Antibody Design Against an ArnR1-like Winged Helix-Turn-Helix Domain

The target is the ArnR1-like winged helix-turn-helix domain-containing protein from Candidatus Bathyarchaeota archaeon.
Target sequence: MERRDHLIIIAEILRIAKKGVKKTHLVYKANLNHALLEKYLEKLEKQGLISRNTESERKIQTTERGRQFVEKFLNLQAVIPF
The binder is an antibody Fv, a heavy-chain and a light-chain variable domain.
Starting design: VH: QVQLVQSGAEVKKPGSSVKVSCKASGGPIKDYLISWVRQAPGQGLEWMGWILKVFDSSNYAQKFQGRVIITADESSNTAYMELNSLKSEDTAVYYCAKQGDSDSDSSGDGHGLGLAIWGQGTMVTVSS VL: DIVLTQTPLSLPVSLGDQASISCRSSQSVVHSNGNTYLHWYLQKPGQSPKLLIYKVSNRLSGVPDRFSGSGSGTDFTLKISRVEAEDLGVYFCSQLMPGLRITFGAGTKLELK

Backbone model:
Amino acid sequence: MERRDHLIIIAEILRIAKKGVKKTHLVYKANLNHALLEKYLEKLEKQGLISRNTESERKIQTTERGRQFVEKFLNLQAVIPF
Amino acid sequence: QVQLVQSGAEVKKPGSSVKVSCKASGGPIKDYLISWVRQAPGQGLEWMGWILKVFDSSNYAQKFQGRVIITADESSNTAYMELNSLKSEDTAVYYCAKQGDSDSDSSGDGHGLGLAIWGQGTMVTVSS
Amino acid sequence: DIVLTQTPLSLPVSLGDQASISCRSSQSVVHSNGNTYLHWYLQKPGQSPKLLIYKVSNRLSGVPDRFSGSGSGTDFTLKISRVEAEDLGVYFCSQLMPGLRITFGAGTKLELK
Repeated sequence: MERRDHLIIIAEILRIAKKGVKKTHLVYKANLNHALLEKYLEKLEKQGLISRNTESERKIQTTERGRQFVEKFLNLQAVIPF
Repeated sequence: QVQLVQSGAEVKKPGSSVKVSCKASGGPIKDYLISWVRQAPGQGLEWMGWILKVFDSSNYAQKFQGRVIITADESSNTAYMELNSLKSEDTAVYYCAKQGDSDSDSSGDGHGLGLAIWGQGTMVTVSS
Repeated sequence: DIVLTQTPLSLPVSLGDQASISCRSSQSVVHSNGNTYLHWYLQKPGQSPKLLIYKVSNRLSGVPDRFSGSGSGTDFTLKISRVEAEDLGVYFCSQLMPGLRITFGAGTKLELK
């Protein structure tokens, strides 16, 4: 069984979080465990690609820079066979 | 304008390693998809791998898996390709190249993710 | 992996001739997003490769309109309507694999006579 490529996981996280999501929803939708997701989120936040500034809801949201990177590399989903 | 400038030519013995540098100007290398491509004398182009430092993500051609390490350093704005356990057949010119910025057809800058900007090449000669 | 087969490997021409270079893939290179990332490069003697045409038929800025790319699925062609001295060199096709991996054709050397 092959694991998902690192870049695909990042692209999925950024896509799911475009409109803001709770961490538990992101765990479910991205098919990750909490520890692994937290490692990705720390990196993405450091790079300015997501924000955790949603005060009352604790939402994770893809920033404009994050949206630009998804669009910039639109074929991040290109691991799907031709 | 983005430019890529590579380190100078190297002569190496079999069994040793080489590390070629690729310094970017005109923008932050961490945001670029940088590929390494080599060309043996009189031969065609051979893709080795890429790095996208902003995501700490890389991918290597199967032929080089286990021998190649591609890295990038944000502070020096430089990408590196290290090839280990050198053999004479590794004698080649090694290029770094930046893929285009987007998949877009409507912009002159996107270039369909083609290798739009190339370094000048670094000759690596492996001989006893 | 997808193999790109270029024909001919050597193409002798006179200046002013039309030239036609073929690139055939071992399977379809149309991605699930509907795009075809089939590109053409020119490498002049002693220089780095340069991108000429991206996504089958789109010329880079500064590439003369005597260069045209066409094709679909597995069969692709680069045409030069009137060869000039600056067009001589080796032409490579390439395509983008899943995972942003790249493969190249073996090259076609466009040379005088």

Residues are numbered sequentially along each chain shown. All structures and binding outcomes here are computed predictions; none has been measured in a laboratory.

The site combines a greasy patch on the target's helices (L7, I10, L44, F69), basic residues around it (K43, R65, K72) and a tail running from F73 to V79. In the starting design, heavy-chain F55 sits in the greasy patch, while heavy-chain D31, D56 and D101 form salt bridges with R65, K43 and K72. The light chain covers the tail. Each design below is compared with the best design so far, and its substitutions are carried forward only if predicted binding improves.

1. Problem: Judge the heavy-chain S102I variant: does predicted binding to the target drop?
Solution: No, it climbs, and I102 is carried forward. S102, in CDR-H3, has no steady target contact; I102 lightly touches the target's F69 and K72. Nearby, F55 gains L74 and L113 gains F73, although D101 loses its salt bridge with K72. A larger, greasier side chain probably suits this surface better.

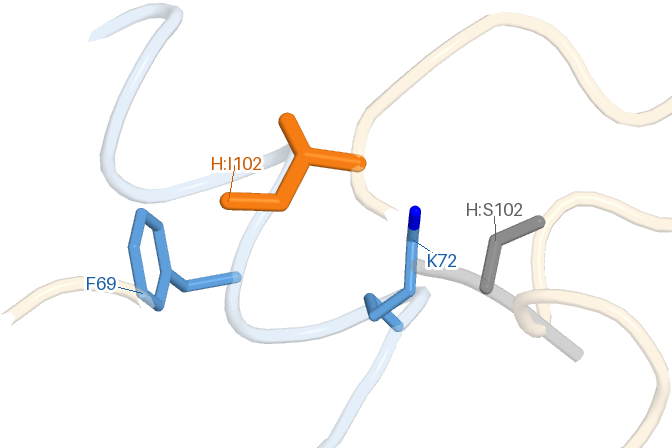
Close-up of heavy-chain S102I, with the old side chain in gray laid onto the new pose, the new one in orange, and the target's F69 and K72 in blue. Only one of the repeated predictions is pictured each time, with dashes for its possible hydrogen bonds; the text counts only contacts that most of the models share.

2. Problem: What does heavy-chain F55Q do to predicted binding?
Solution: It weakens binding greatly. F55, in CDR-H2, packs against the target's L7, I10, L44, L49, F69 and L74, and its backbone hydrogen-bonds to H6. With Q55 the model gives no reliable pose, so there are no new contacts to read. A polar side chain is likely a poor match for so greasy a pocket.

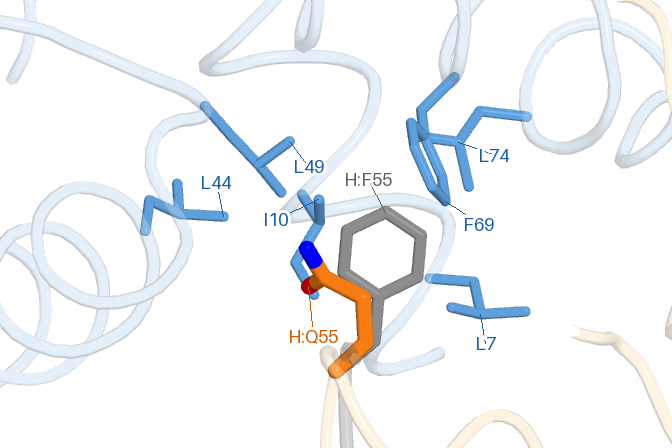
Close-up of heavy-chain F55Q, laid onto the earlier design's pose, with the target's L7, I10, L44, L49, F69 and L74.

3. Problem: Determine whether predicted binding rises after heavy-chain D31N + F55L + G110I.
Solution: No, it falls steeply. D31, in CDR-H1, holds a salt bridge with the target's R65; F55 fills the greasy pocket; G110, in CDR-H3, only grazes K72. The variant's pose is too uncertain to interpret. Neutral N31 cannot keep the salt bridge, which may contribute, but the three substitutions cannot be separated.

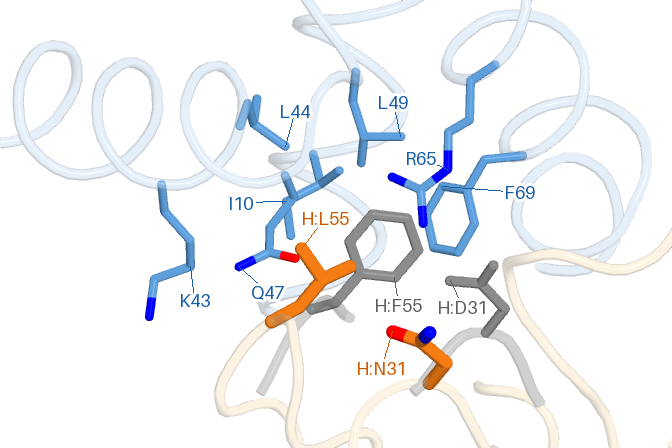
Close-up of heavy-chain F55L and D31N, with the target's I10, K43, L44, Q47, L49, R65 and F69.

4. Problem: Indicate whether heavy-chain L33P + L52F + F55M raises, lowers, or preserves predicted binding to the target.
Solution: Lowers it. Positions 33 (CDR-H1) and 52 (CDR-H2) pack against the target's F73 both before and after. M55 keeps the backbone hydrogen bond to H6 and most of F55's packing, but loses L44. That small loss does not fully explain the result, and no single substitution can be blamed.

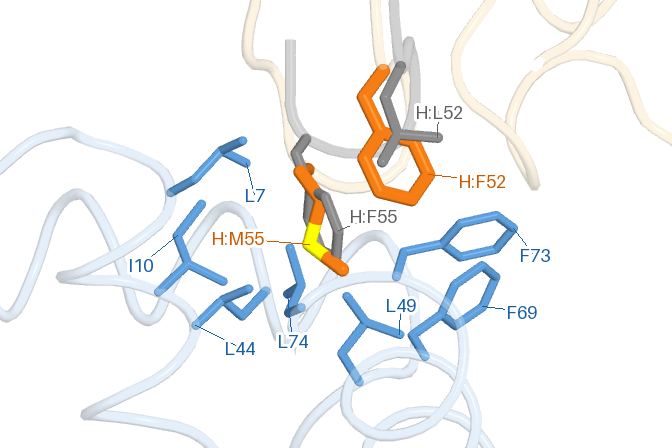
Close-up of heavy-chain F55M and L52F, with the target's L7, I10, L44, L49, F69, F73 and L74.

5. Problem: What's the predicted verdict on heavy-chain L52F + G108P with light-chain H31Y?
Solution: Favourable: binding improves, and all three are carried forward. F52 reaches the target's F69 as well as F73. Light-chain Y31, in CDR-L1, packs against L76, Q77 and A78, where H31 only brushes V79 and P81. P108, in CDR-H3, gives up a faint touch on E71 and K72. Elsewhere, D101 packs on K72 and F73, and I102 gains a backbone hydrogen bond with K72. Added aromatic surface plausibly helps, though the credit is shared.

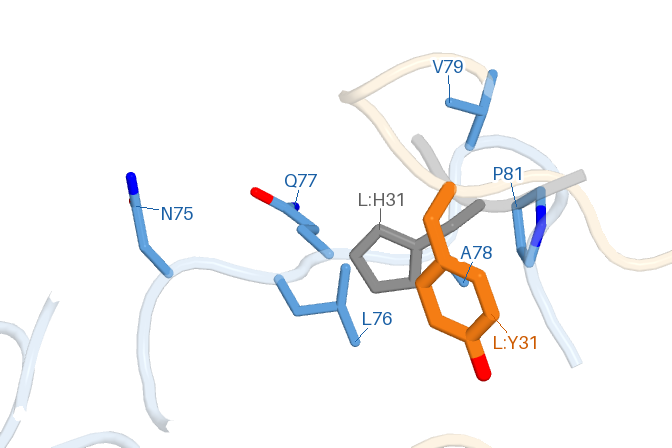
Close-up of light-chain H31Y, with the target's N75, L76, Q77, A78, V79 and P81.

6. Problem: Judge the heavy-chain F55W variant: does predicted binding to the target drop?
Solution: Yes, it drops sharply. F55 packs against six target residues; W55 keeps L7 and F69, adds F73, and loses I10, L44, L49 and L74. The whole pose shifts, costing D31 its packing on F69 and I102 its hydrogen bond with K72. W is aromatic too, but probably too bulky for this pocket.

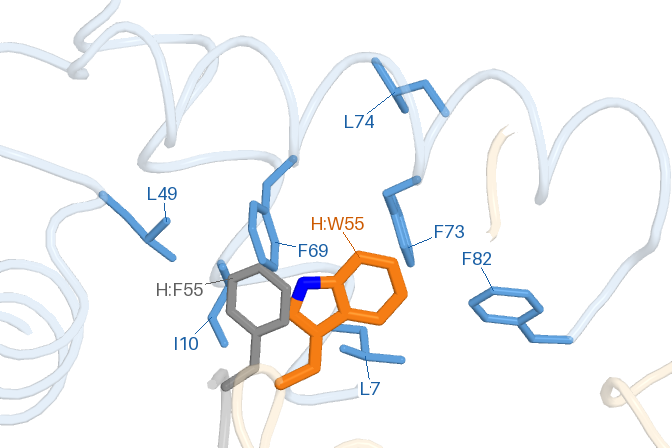
Close-up of heavy-chain F55W, with the target's L7, I10, L49, F69, F73, L74 and F82.

7. Problem: What does light-chain L100V do to predicted binding?
Solution: It weakens binding greatly. L100, in CDR-L3, makes only slight contact with the target's L7 and F73, and the variant yields no trustworthy pose. Such modest contacts do not explain so large a loss.

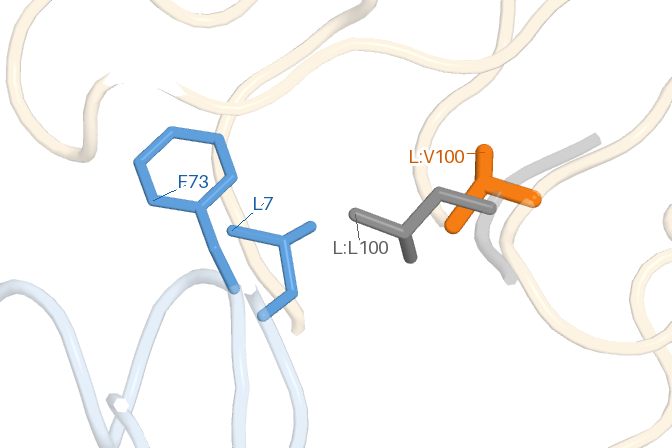
Close-up of light-chain L100V, laid onto the earlier design's pose, with the target's L7 and F73.

8. Problem: Determine whether predicted binding rises after heavy-chain F52Y + L113K with light-chain P98T.
Solution: No, it falls. Y52 keeps the target's F69 and F73 and adds L7, while T98, in CDR-L3, grazes A78 just as P98 does. K113, in CDR-H3, loses L113's packing on F73. The pose shifts, and D101 loses both K72 and F73. Swapping a greasy side chain for a charged one beside F73 may hurt, but the trio is not separated.

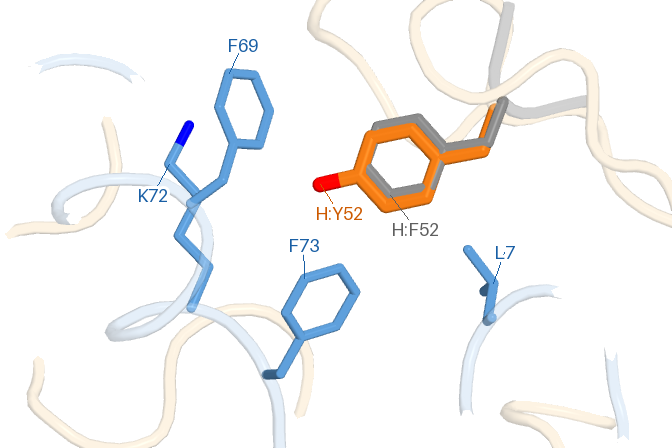
Close-up of heavy-chain F52Y, with the target's L7, F69, K72 and F73.

9. Problem: Indicate whether light-chain Y31A raises, lowers, or preserves predicted binding to the target.
Solution: Lowers it, by a wide margin. Y31 packs against the target's L76, Q77 and A78; A31 keeps only A78. Alanine is probably too small to cover the tail. As a lone substitution, this ties the loss directly to position 31.

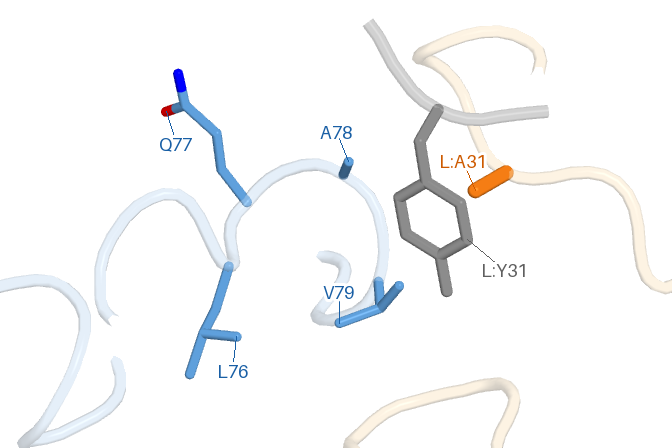
Close-up of light-chain Y31A, with the target's L76, Q77, A78 and V79.

10. Problem: What's the predicted verdict on heavy-chain G100R + I102P with light-chain S28G?
Solution: Unfavourable, with weaker binding. I102 packs against the target's K72, F73, N75 and L76 and shares a backbone hydrogen bond with K72; P102 keeps only packing on K72. R100 loses G100's light touch on F73, and G28, in CDR-L1, merely brushes P81. D101 also loses K72 and F73. The reduced contact around position 102 is a likely factor, not a proven one.

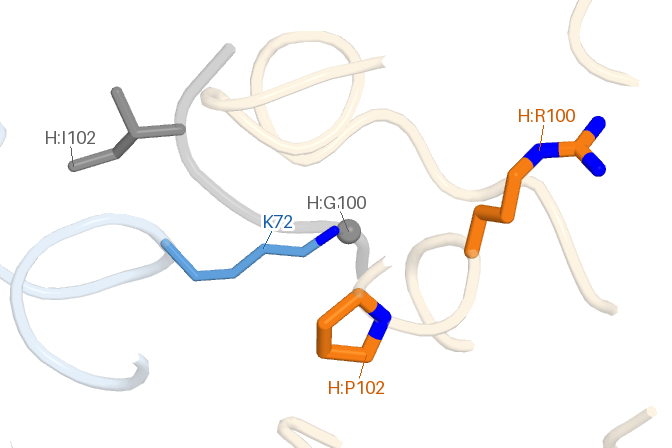
Close-up of heavy-chain I102P and G100R, with the old binder laid onto the new pose and the target's K72.

11. Problem: Judge the heavy-chain F55L + D101G + I102V variant: does predicted binding to the target drop?
Solution: Yes, it drops. L55 keeps only I10 of F55's six target partners, G101 just grazes K72, and V102 loses all steady contact. Heavy-chain K98 also ends up near the target's K72, where like charges repel. The smaller side chains probably leave the surface less covered, but their shares of the loss are unknown.

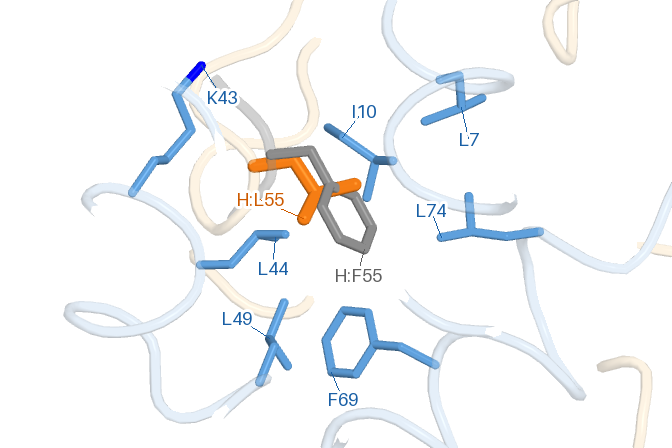
Close-up of heavy-chain F55L, with the target's L7, I10, K43, L44, L49, F69 and L74.

12. Problem: What does heavy-chain F52V do to predicted binding?
Solution: It weakens binding greatly. F52 packs against the target's F69 and F73; V52 keeps only F73. F55 gains F73 and light-chain L100 gains L76, but these do not compensate. Valine is likely too small, and lacks the aromatic ring, to span both phenylalanines.

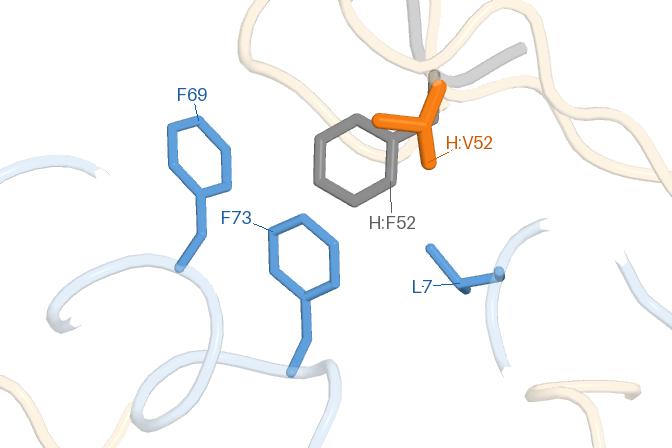
Close-up of heavy-chain F52V, with the target's L7, F69 and F73.

13. Problem: Determine whether predicted binding rises after heavy-chain V54I + Q99F + I102S.
Solution: No, it falls steeply. I54, in CDR-H2, keeps V54's packing on the target's Q47 and F69 and adds L49. Position 99, in CDR-H3, has no steady contact either way. S102 loses every contact of I102, while D101 loses K72 and L113 loses F73. Small, polar serine probably suits position 102 poorly, though the substitutions came together.

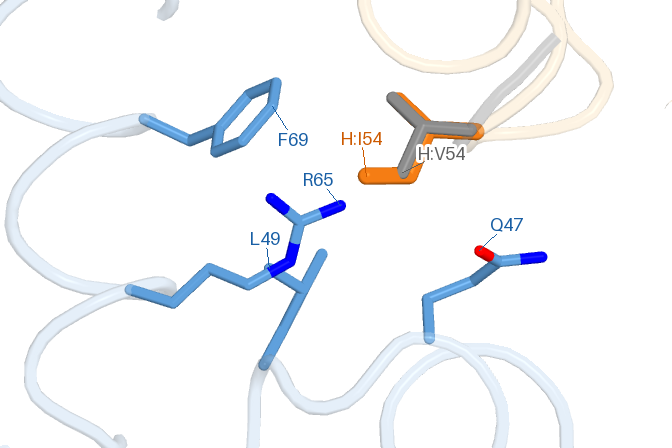
Close-up of heavy-chain V54I, with the target's Q47, L49, R65 and F69.

14. Problem: Indicate whether heavy-chain L113V raises, lowers, or preserves predicted binding to the target.
Solution: Lowers it, by a wide margin. L113 packs against the target's F73; V113 has no steady contact. The pose shifts, and I102 loses its hydrogen bond with K72 and its packing on L76. Valine is shorter than leucine, which may be enough to lose F73.

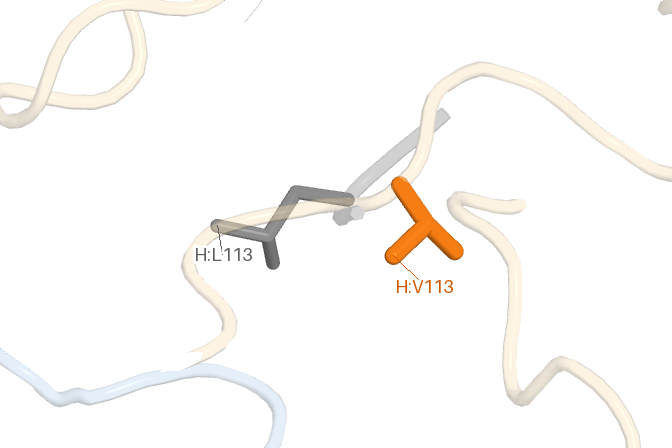
Close-up of heavy-chain L113V, with the old binder laid onto the new pose and no target residue close enough to be drawn.

15. Problem: What's the predicted verdict on heavy-chain D31L + F55Y + D101E?
Solution: Unfavourable, with much weaker binding. D31 pairs with the target's R65, F55 fills the greasy pocket, and D101 packs on K72 and F73. No dependable pose emerges for the variant. L31 has no charge to offer R65, a plausible contributor, but the three effects remain tangled.

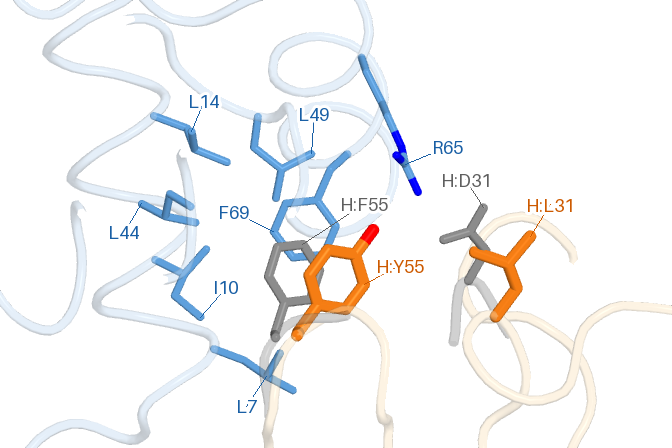
Close-up of heavy-chain F55Y and D31L, with the target's L7, I10, L14, L44, L49, R65 and F69.

16. Problem: Judge the heavy-chain D31M + L33M with light-chain S32W variant: does predicted binding to the target drop?
Solution: Yes, it drops sharply. D31 holds the salt bridge with the target's R65, L33 only grazes F73, and light-chain S32, in CDR-L1, shares a backbone hydrogen bond with Q77. The variant's pose cannot be trusted. Uncharged M31 would forfeit the salt bridge, but W32 could matter as much.

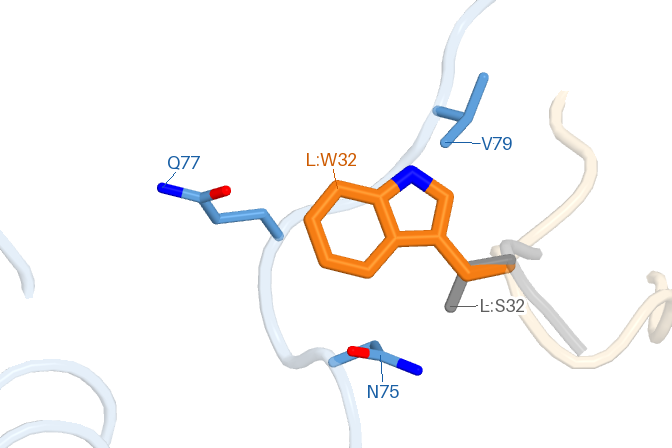
Close-up of light-chain S32W, with the target's N75, Q77 and V79.

17. Problem: What does heavy-chain F55L with light-chain S28R + Y31F do to predicted binding?
Solution: It weakens binding greatly. F31 keeps all of Y31's contacts with the target's L76, Q77 and A78, and R28 gains P81. L55, however, keeps only I10 and L74 of F55's partners, and D101 loses F73. The poorly filled pocket is the likelier cause, though not an isolated one.

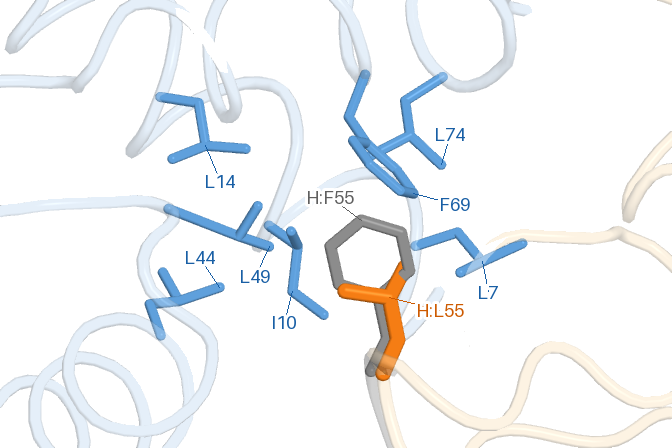
Close-up of heavy-chain F55L, with the target's L7, I10, L14, L44, L49, F69 and L74.

18. Problem: Determine whether predicted binding rises after heavy-chain F52L + I102S with light-chain Y31H.
Solution: No, it falls steeply. These substitutions restore three starting residues. L52 loses the target's F69, and S102 barely meets K72. H31 swaps the packing on L76, Q77 and A78 for a side-chain hydrogen bond to the backbone of I80 and packing on F82. L113 also loses F73. The new polar contacts apparently do not repay the lost greasy ones.

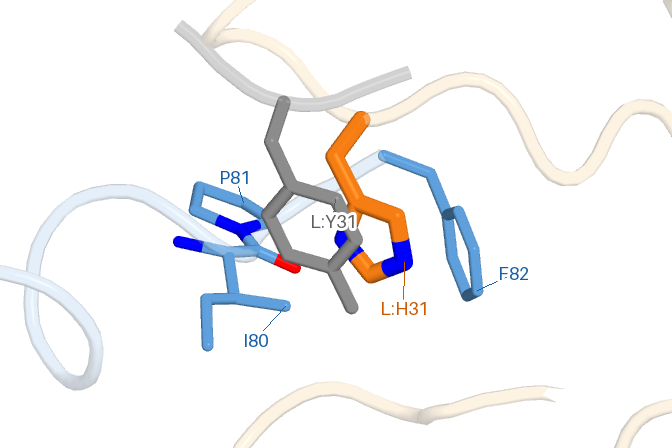
Close-up of light-chain Y31H, with the old binder laid onto the new pose and the target's I80, P81 and F82.

The overall best is the design from problem 5, which carries heavy-chain S102I + L52F + G108P and light-chain H31Y. Its predicted binding is far better than that of the starting design.
Final design: VH: QVQLVQSGAEVKKPGSSVKVSCKASGGPIKDYLISWVRQAPGQGLEWMGWIFKVFDSSNYAQKFQGRVIITADESSNTAYMELNSLKSEDTAVYYCAKQGDIDSDSSPDGHGLGLAIWGQGTMVTVSS VL: DIVLTQTPLSLPVSLGDQASISCRSSQSVVYSNGNTYLHWYLQKPGQSPKLLIYKVSNRLSGVPDRFSGSGSGTDFTLKISRVEAEDLGVYFCSQLMPGLRITFGAGTKLELK

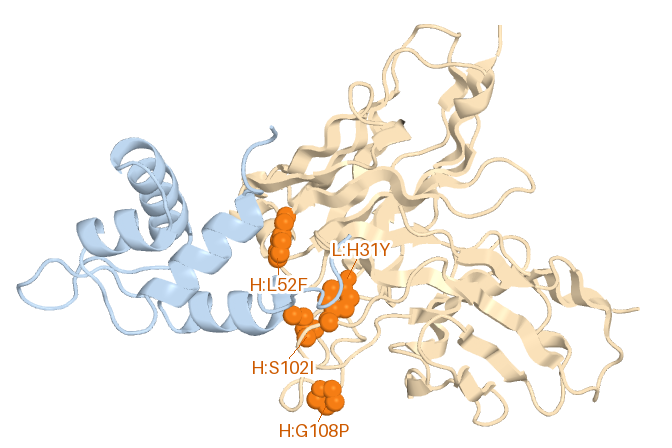
The whole final complex, with the target in pale blue, the binder in pale orange, and the side chains that differ from the start as orange spheres.

What this target wants from a binder

The predictions favor a greasy, aromatic core ringed by acidic side chains. Heavy-chain F55 is the anchor: Q and W each fail alone, and L, M and Y appear only in losing groups, so the pocket seems to want phenylalanine itself. At heavy-chain 52, F is favored for spanning the target's F69 and F73; V fails alone, while L and Y lose only in company.

Heavy-chain 102 favors isoleucine over the starting serine; P, V and a return to S all sit in losing groups. Heavy-chain L113 and light-chain L100 are best left alone, since even valine is costly, although the contacts at L100 do not show why. Light-chain 31 needs a broad side chain over L76, Q77 and A78. Y does this, A does not, and F keeps the contacts but is untested alone.

For charge, keep an acid at heavy-chain 31 facing R65. Every neutral replacement there loses, though always alongside other changes. D101 near K72 and D56 near K43 fit the same logic, with less evidence. The value of P108 on its own remains unknown. Avoid polar or undersized side chains in the greasy core, oversized ones at position 55, and extra positive charge near K72.